# A nanobody on the helical face of acylphosphatase

The surface of acylphosphatase that this nanobody covers is made of two helices, a loop and a neighboring strand. It offers nonpolar side chains to lean against, along with amides and backbone groups that can form hydrogen bonds.

Target sequence: MIEETKRVHVIVEGRVQGVFFRAFTRDAAVNLGLSGWVRNQPNGSVEAIVEGEKTAVEKMLQWFYQGSPNSIVEKVHTTEESPAGDSSTFEIHYY

Starting nanobody: QVQLQESGGGLVQAGGSLRLSCAASGFTFSNGLMGWYRQAPGKEREFVAWINRAGAELYADSVKGRFTISRDNAKNTVYLQMNSLKPEDTAVYYCARQDGFGVLKPLYWGQGTQVTVSS

Co-folded model of the target and the binder:
Amino acid sequence: MIEETKRVHVIVEGRVQGVFFRAFTRDAAVNLGLSGWVRNQPNGSVEAIVEGEKTAVEKMLQWFYQGSPNSIVEKVHTTEESPAGDSSTFEIHYY
Amino acid sequence: QVQLQESGGGLVQAGGSLRLSCAASGFTFSNGLMGWYRQAPGKEREFVAWINRAGAELYADSVKGRFTISRDNAKNTVYLQMNSLKPEDTAVYYCARQDGFGVLKPLYWGQGTQVTVSS
Repeated sequence: MIEETKRVHVIVEGRVQGVFFRAFTRDAAVNLGLSGWVRNQPNGSVEAIVEGEKTAVEKMLQWFYQGSPNSIVEKVHTTEESPAGDSSTFEIHYY
Repeated sequence: QVQLQESGGGLVQAGGSLRLSCAASGFTFSNGLMGWYRQAPGKEREFVAWINRAGAELYADSVKGRFTISRDNAKNTVYLQMNSLKPEDTAVYYCARQDGFGVLKPLYWGQGTQVTVSS
């Protein structure tokens, strides 16, 4: 009945910085009840960790292909990881 | 008015191939995802593949390596090449489109095309 937890590491390439991508990512994740974080990388990509109910994670991965209104998403790289349960929220990180 | 027209379904033996097409009219690809869902008898409609404006592709695990989604921007058409078909791939295949931003935006659907894979 209750679905399994899934965790995915995501790298998004394209015009994805300077276009509010991280803020839209947080809003999408919160709407789906997901935890994790999102940050800009120095090479111009956006990196995220997304963890939560399997169906919600799958919808979030679909959202990454859409992106924020002014973004252009050219590639999405995903790697599944073992769930860690290390956050109860979804946050924007700054390295 | 947005319209999606699927074609290319049919009956094929296991191991065979089919190519589905979806012609779209009445919209632009500016922010939307297009792709394919399928619904087997007695089951819920499930995701198969998406492609975005830039050509980035997303596949369900069950079809990775066997199905390829592509697009022709001049014809506003999306294709699904299905190889190595299995009886489990039998379903009505729906072209789907999402415009707008956010996970709560509705999907627009085509009428569907039947794919039947015999063992």

Numbering runs sequentially along each chain and follows no antibody scheme. At the start, the binder's CDR2 loop lies over target Q62, Y65, V73 and E74, while CDR1 meets Y65 and Q66. CDR3 reaches from target P69 across W63 to A28 and L32.

All structures and binding effects here come from computed models, not measurements. Each round makes one or more swaps in the parent, the best design up to that point.

## The CDR loops around target Y65 and Q66

Do L58M and G100T make this nanobody a weaker binder? No, predicted binding is about the same, and the parent stays. Methionine keeps leucine's contacts with target Q62 and Y65 and also reaches L61. Threonine only grazes target Q66 and G67, much as glycine grazes Q66.

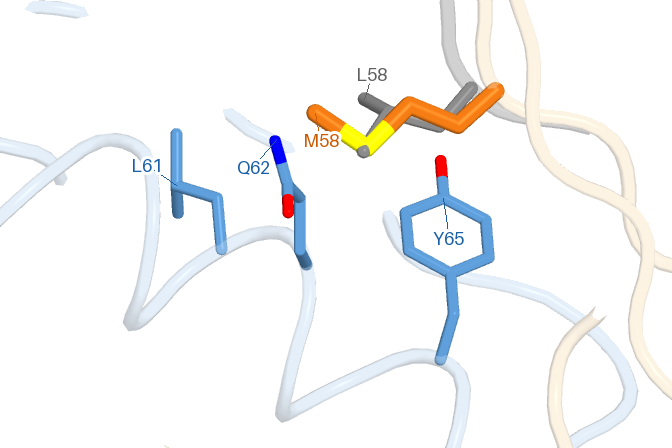
L58M beside target L61, Q62 and Y65, with the old side chain gray, the new one orange and target residues blue. Here and below, any dashes link polar atoms that lie close in one sampled model; the text counts only contacts that most of the models share.

How would N52M change the interaction? It would weaken it greatly in the model, so the swap is dropped. Binder N52 hydrogen-bonds to the backbone of target Y65 and V73, whereas the methionine variant cannot be placed reliably. Methionine lacks the amide that makes those bonds, which probably anchor CDR2.

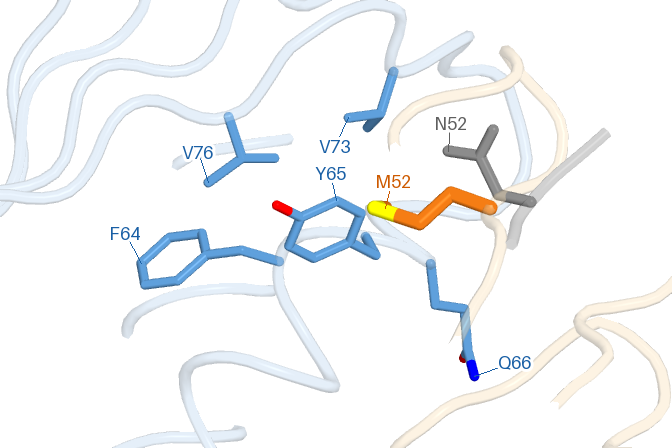
N52M laid onto the parent's pose, near target Y65, Q66, V73 and V76.

What happens to affinity when N31T and V103P are introduced? Predicted affinity holds steady, and neither swap is kept. Binder position 31 loses its faint touch on target Q66, while proline, like valine, rests on target A28, L32 and W63. Hydrogen bonds appear from binder Y37 to target Q62 and from binder R53 to the backbone of target S71, without evident benefit.

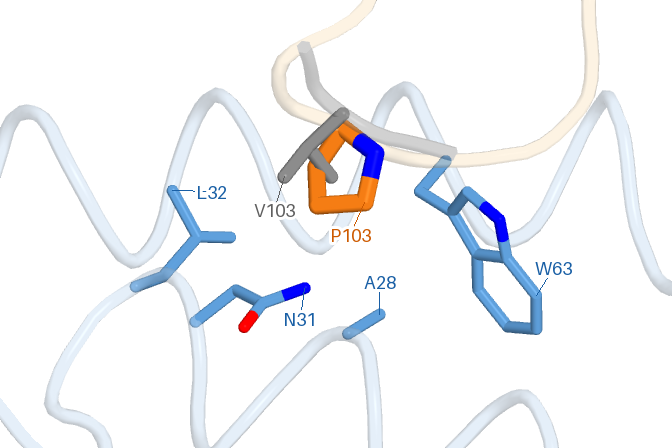
V103P among target A28, N31, L32 and W63.

Does N31V weaken binding? No, computed binding is essentially unchanged, and the parent stands. Binder N31 only brushes target Q66, and valine finds no steady contact, which suggests that this CDR1 side chain matters little. The backbone hydrogen bond from binder G102 to target Q66 also disappears, at no apparent cost.

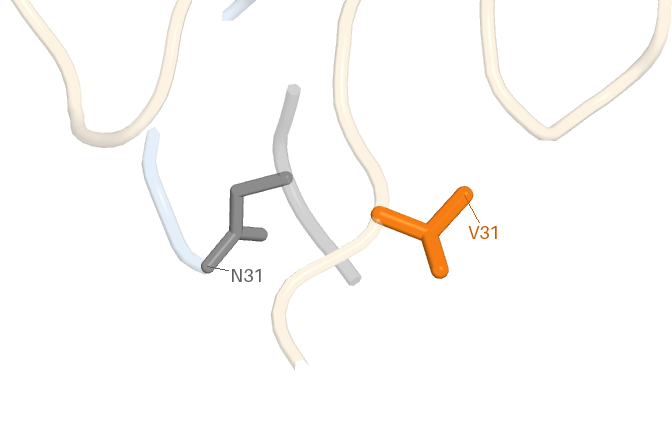
N31V with the old binder laid onto the new pose and no target residue close enough to draw.

## The CDR2 face and the middle of CDR3

How would W50L change the interaction? It is predicted to strengthen it greatly, and this variant becomes the parent. Tryptophan lies against target Q62 and hydrogen-bonds to it; leucine gives up that bond but touches both Q62 and Y65. Elsewhere, binder F101 gains contact with target F24, and binder G102 loses its backbone bond to Q66. The smaller side chain may let the whole face settle more snugly.

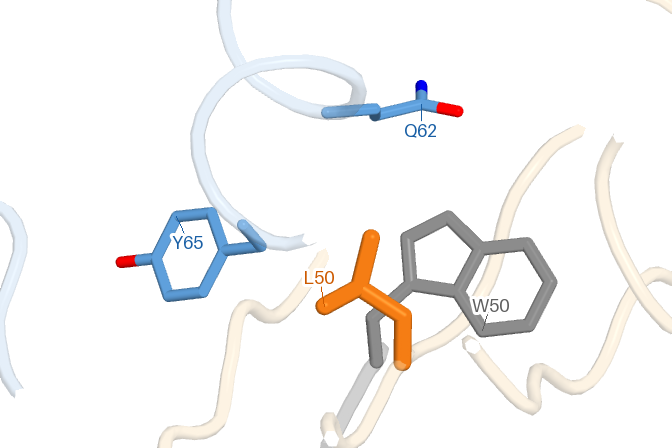
W50L beside target Q62 and Y65.

What happens to affinity with G100Q? Modelled affinity holds steady, so glycine stays. Either residue hydrogen-bonds to target Q66 through its backbone, which probably explains why adding a side chain changes little.

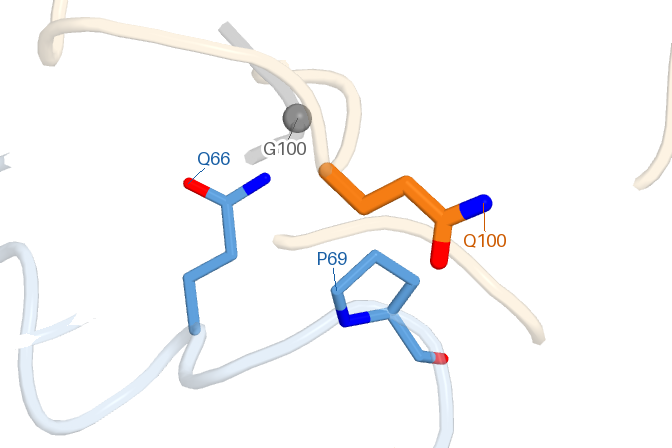
G100Q near target Q66 and P69.

Does A56V make a weaker binder? Yes, weaker in the prediction, and alanine remains. Valine keeps the contact with target Y65 and adds E74, but binder G100 loses its backbone bond to target Q66. A branched side chain here may nudge the binder out of its seat.

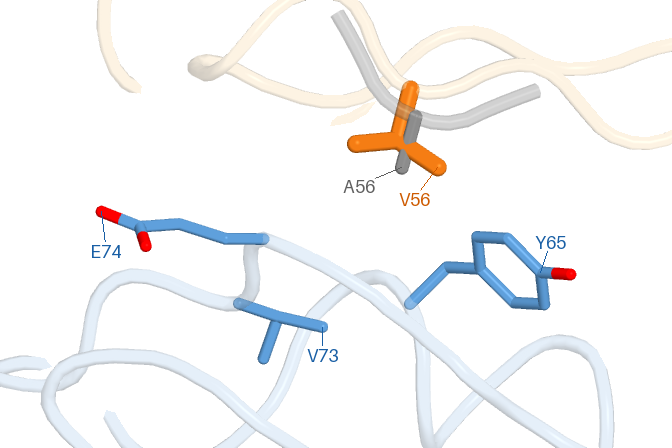
A56V beside target Y65, V73 and E74.

## The patch between the target's helices

How would G102S and V103P together change the interaction? They would strengthen it in the model, and both are carried forward. In this parent, V103 only skims target N31, whereas proline sits on the nonpolar patch of A28, L32 and W63. Position 102 stays in light contact, trading target A28 for N31 while still brushing W63, and binder L104 gains contact with target N31.

Proline's ring restricts the backbone and may hold the loop on the patch. Neither swap can take sole credit, however, and V103P brings no predicted gain in its earlier pairing with N31T.

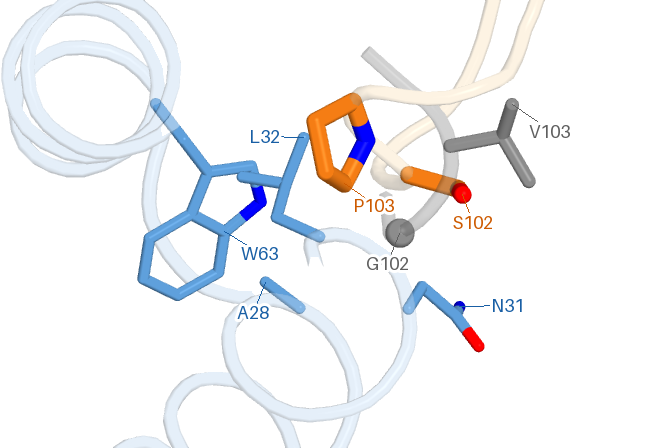
G102S and V103P with target A28, N31, L32 and W63.

## CDR2 between helix and strand

What happens to affinity when A56Q is introduced? Predicted affinity falls sharply, and the swap is discarded. Alanine rests on target Y65; glutamine also reaches K75 and V76 and hydrogen-bonds to the V76 backbone. Binder R53 gains target I72, but binder F101 loses its contacts with target F24 and Q66 and its backbone bond to W63. The gains along the strand seem to come at the expense of CDR3's fit.

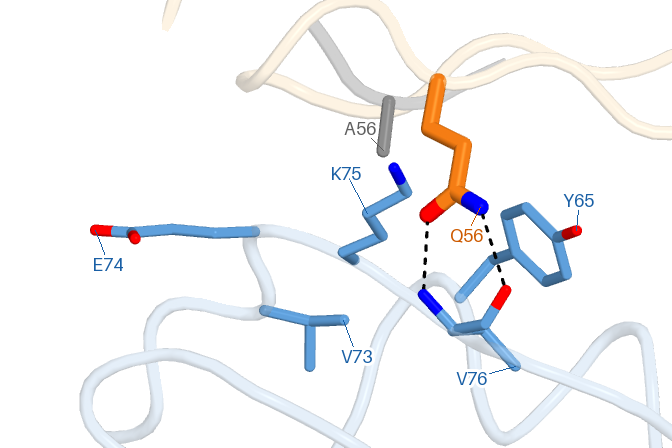
A56Q near target Y65, E74, K75 and V76.

Do N52V and A56E weaken binding? Yes, computed binding is far weaker, and the parent stays. In the parent, N52 bonds to the backbone of target Y65 and V73, and A56 touches Y65; the variant has no trustworthy placement. Losing the amide or lengthening residue 56 could each be responsible, and this round cannot separate them.

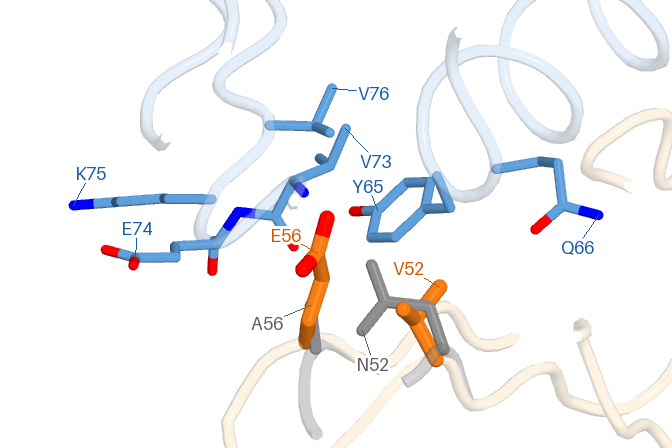
N52V and A56E laid onto the parent's pose, near target Y65, V73, E74 and V76.

How would N52W and L58Y change the interaction? They are expected to weaken it severely, and neither is kept. Large rings replace both the backbone-binding asparagine and the leucine lying on target Q62 and Y65, and the model finds no convincing arrangement. Loss of the N52 bonds is a likely cause, though tyrosine may contribute.

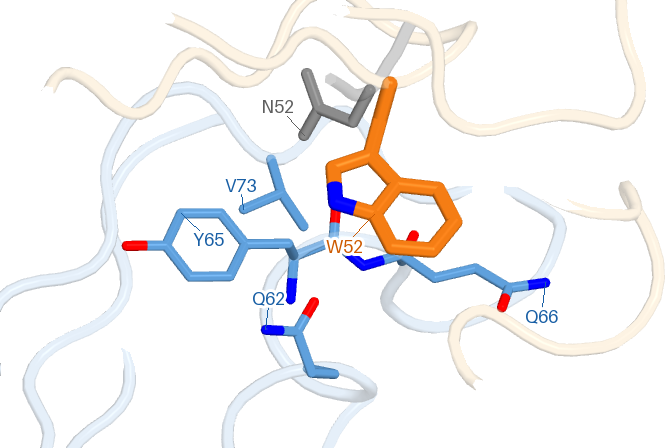
N52W with target Q62, Y65, Q66 and V73.

What happens to affinity with L58I? Modelled affinity falls, so leucine stays. Isoleucine retains target Q62 and Y65 and adds L61, but binder L50, A54 and L104 lose touch with target Y65, E74 and N31, respectively. Branching nearer the backbone may disturb the fit, even with size and greasiness preserved.

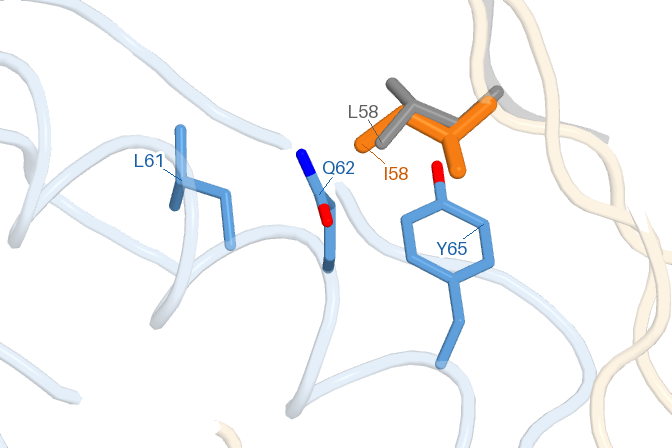
L58I beside target L61, Q62 and Y65.

## The CDR3 rim near target N31

Does K105A make a weaker binder? No, a stronger one by prediction, and it becomes the parent. Neither lysine nor alanine has a steady contact with the target, so the contacts do not explain the gain. An indirect effect of charge or loop shape is possible.

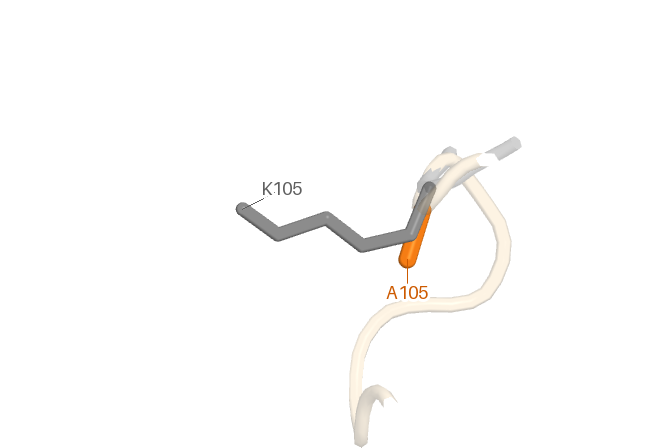
K105A, with no target residue close enough to draw.

How would L104S change the interaction? By the model it likely wouldn't, and leucine is retained. Leucine leans on target N31, while serine hydrogen-bonds to it, and binder P103 also comes into contact with that residue. One way of engaging the amide appears to substitute for another.

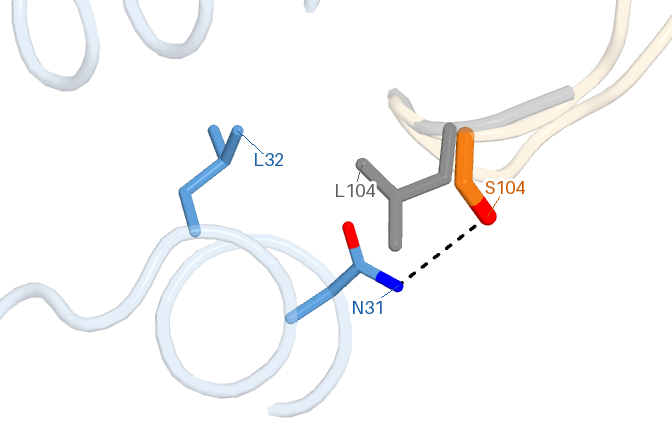
L104S near target N31 and L32.

What happens to affinity when S102H is introduced? Predicted affinity falls, and serine stays. Serine just grazes target N31 and W63; histidine presses against N31 and hydrogen-bonds to it, while binder L104 loses its contact there. The larger ring may crowd this edge more than its new bond can repay.

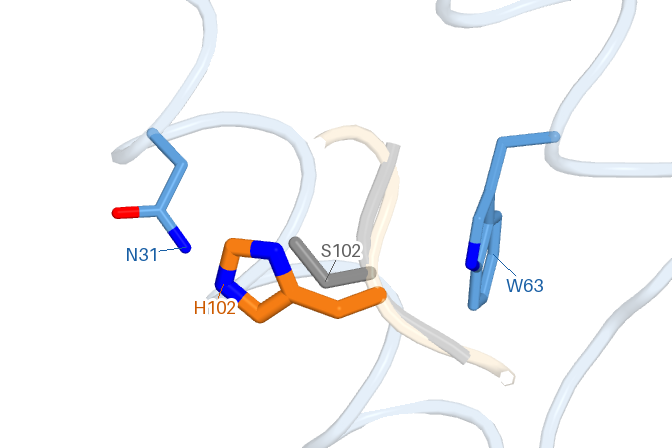
S102H beside target N31 and W63.

## Around the target's aromatic rings

Do L58N and F101W weaken binding? Yes, computed binding is weaker, and both are dropped. Asparagine keeps target Y65 but loses leucine's contact with Q62. Tryptophan reproduces phenylalanine's contacts with target F24, Q66, S68 and P69, along with its backbone bond to W63. The lost contact points toward position 58, but a cost from the bigger ring cannot be excluded.

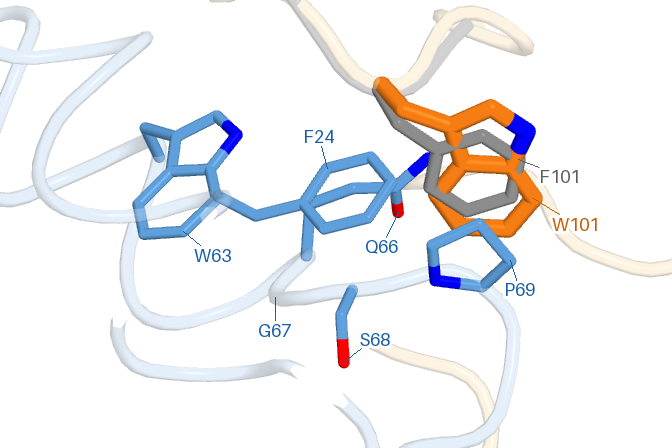
F101W among target F24, W63, Q66, S68 and P69.

How would E57F change the interaction? It is predicted to leave it much the same, so the parent stands. Glutamate scarcely meets target Y65, and phenylalanine bonds to it through the binder's backbone. Neither side chain seems to do much at the interface.

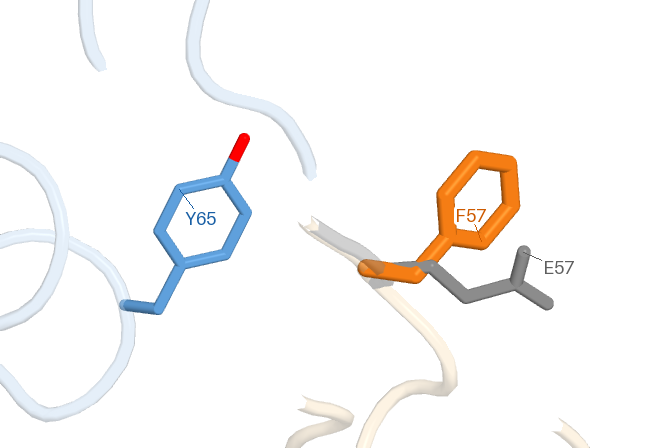
E57F beside target Y65.

What happens to affinity with P103L? Modelled affinity falls, and proline stays. Proline covers target A28, L32 and W63, while leucine keeps only W63. Binder L104 also loses target N31, although binder E57 gains a backbone bond to target Y65. Since valine can also cover this patch, a compact shape probably matters more than added nonpolar bulk.

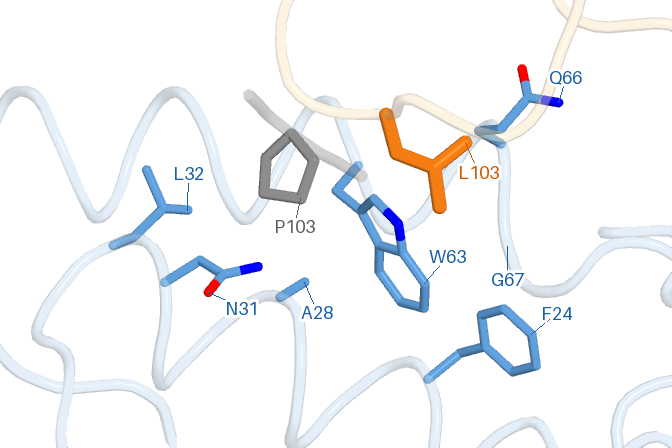
P103L near target A28, N31, L32 and W63.

## The whole interface

The best design carries W50L, G102S, V103P and K105A. It is predicted to bind far better than the starting nanobody, and its interface is modelled with confidence.

Final nanobody: QVQLQESGGGLVQAGGSLRLSCAASGFTFSNGLMGWYRQAPGKEREFVALINRAGAELYADSVKGRFTISRDNAKNTVYLQMNSLKPEDTAVYYCARQDGFSPLAPLYWGQGTQVTVSS

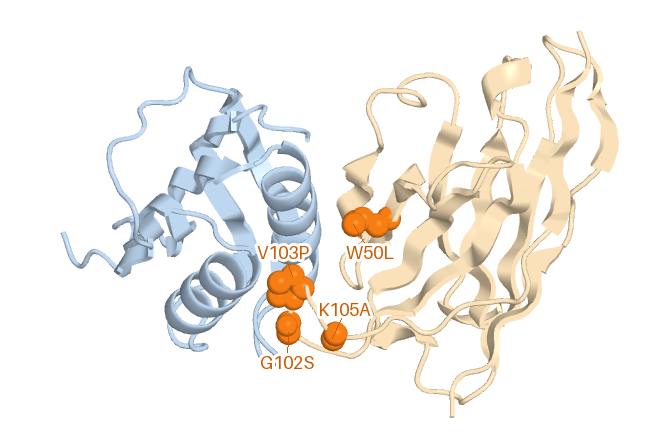
The final complex, with the target pale blue, the binder pale orange and side chains that differ from the start as orange spheres.

In CDR2, the predictions favor an asparagine at 52 to bond with the backbone of target Y65 and V73; every variant lacking it fares far worse. Around it, they favor leucines at binder 50 and 58 against target Q62 and Y65, with methionine apparently tolerated at 58, and a small alanine at 56.

In CDR3, they favor F101 against target F24, Q66, S68 and P69, and compact P103 on target A28, L32 and W63. A small residue suits binder 102, and alanine is preferred to lysine at 105. Binder positions 31, 57, 100 and 104 tolerate the swaps tried.

The predictions argue against tryptophan at binder 50, larger side chains at 56, isoleucine at 58, histidine at 102 and leucine at 103. Several of these add a local contact while costing others, so what the models reward on this surface is a side chain that lets CDR2 and CDR3 stay seated together.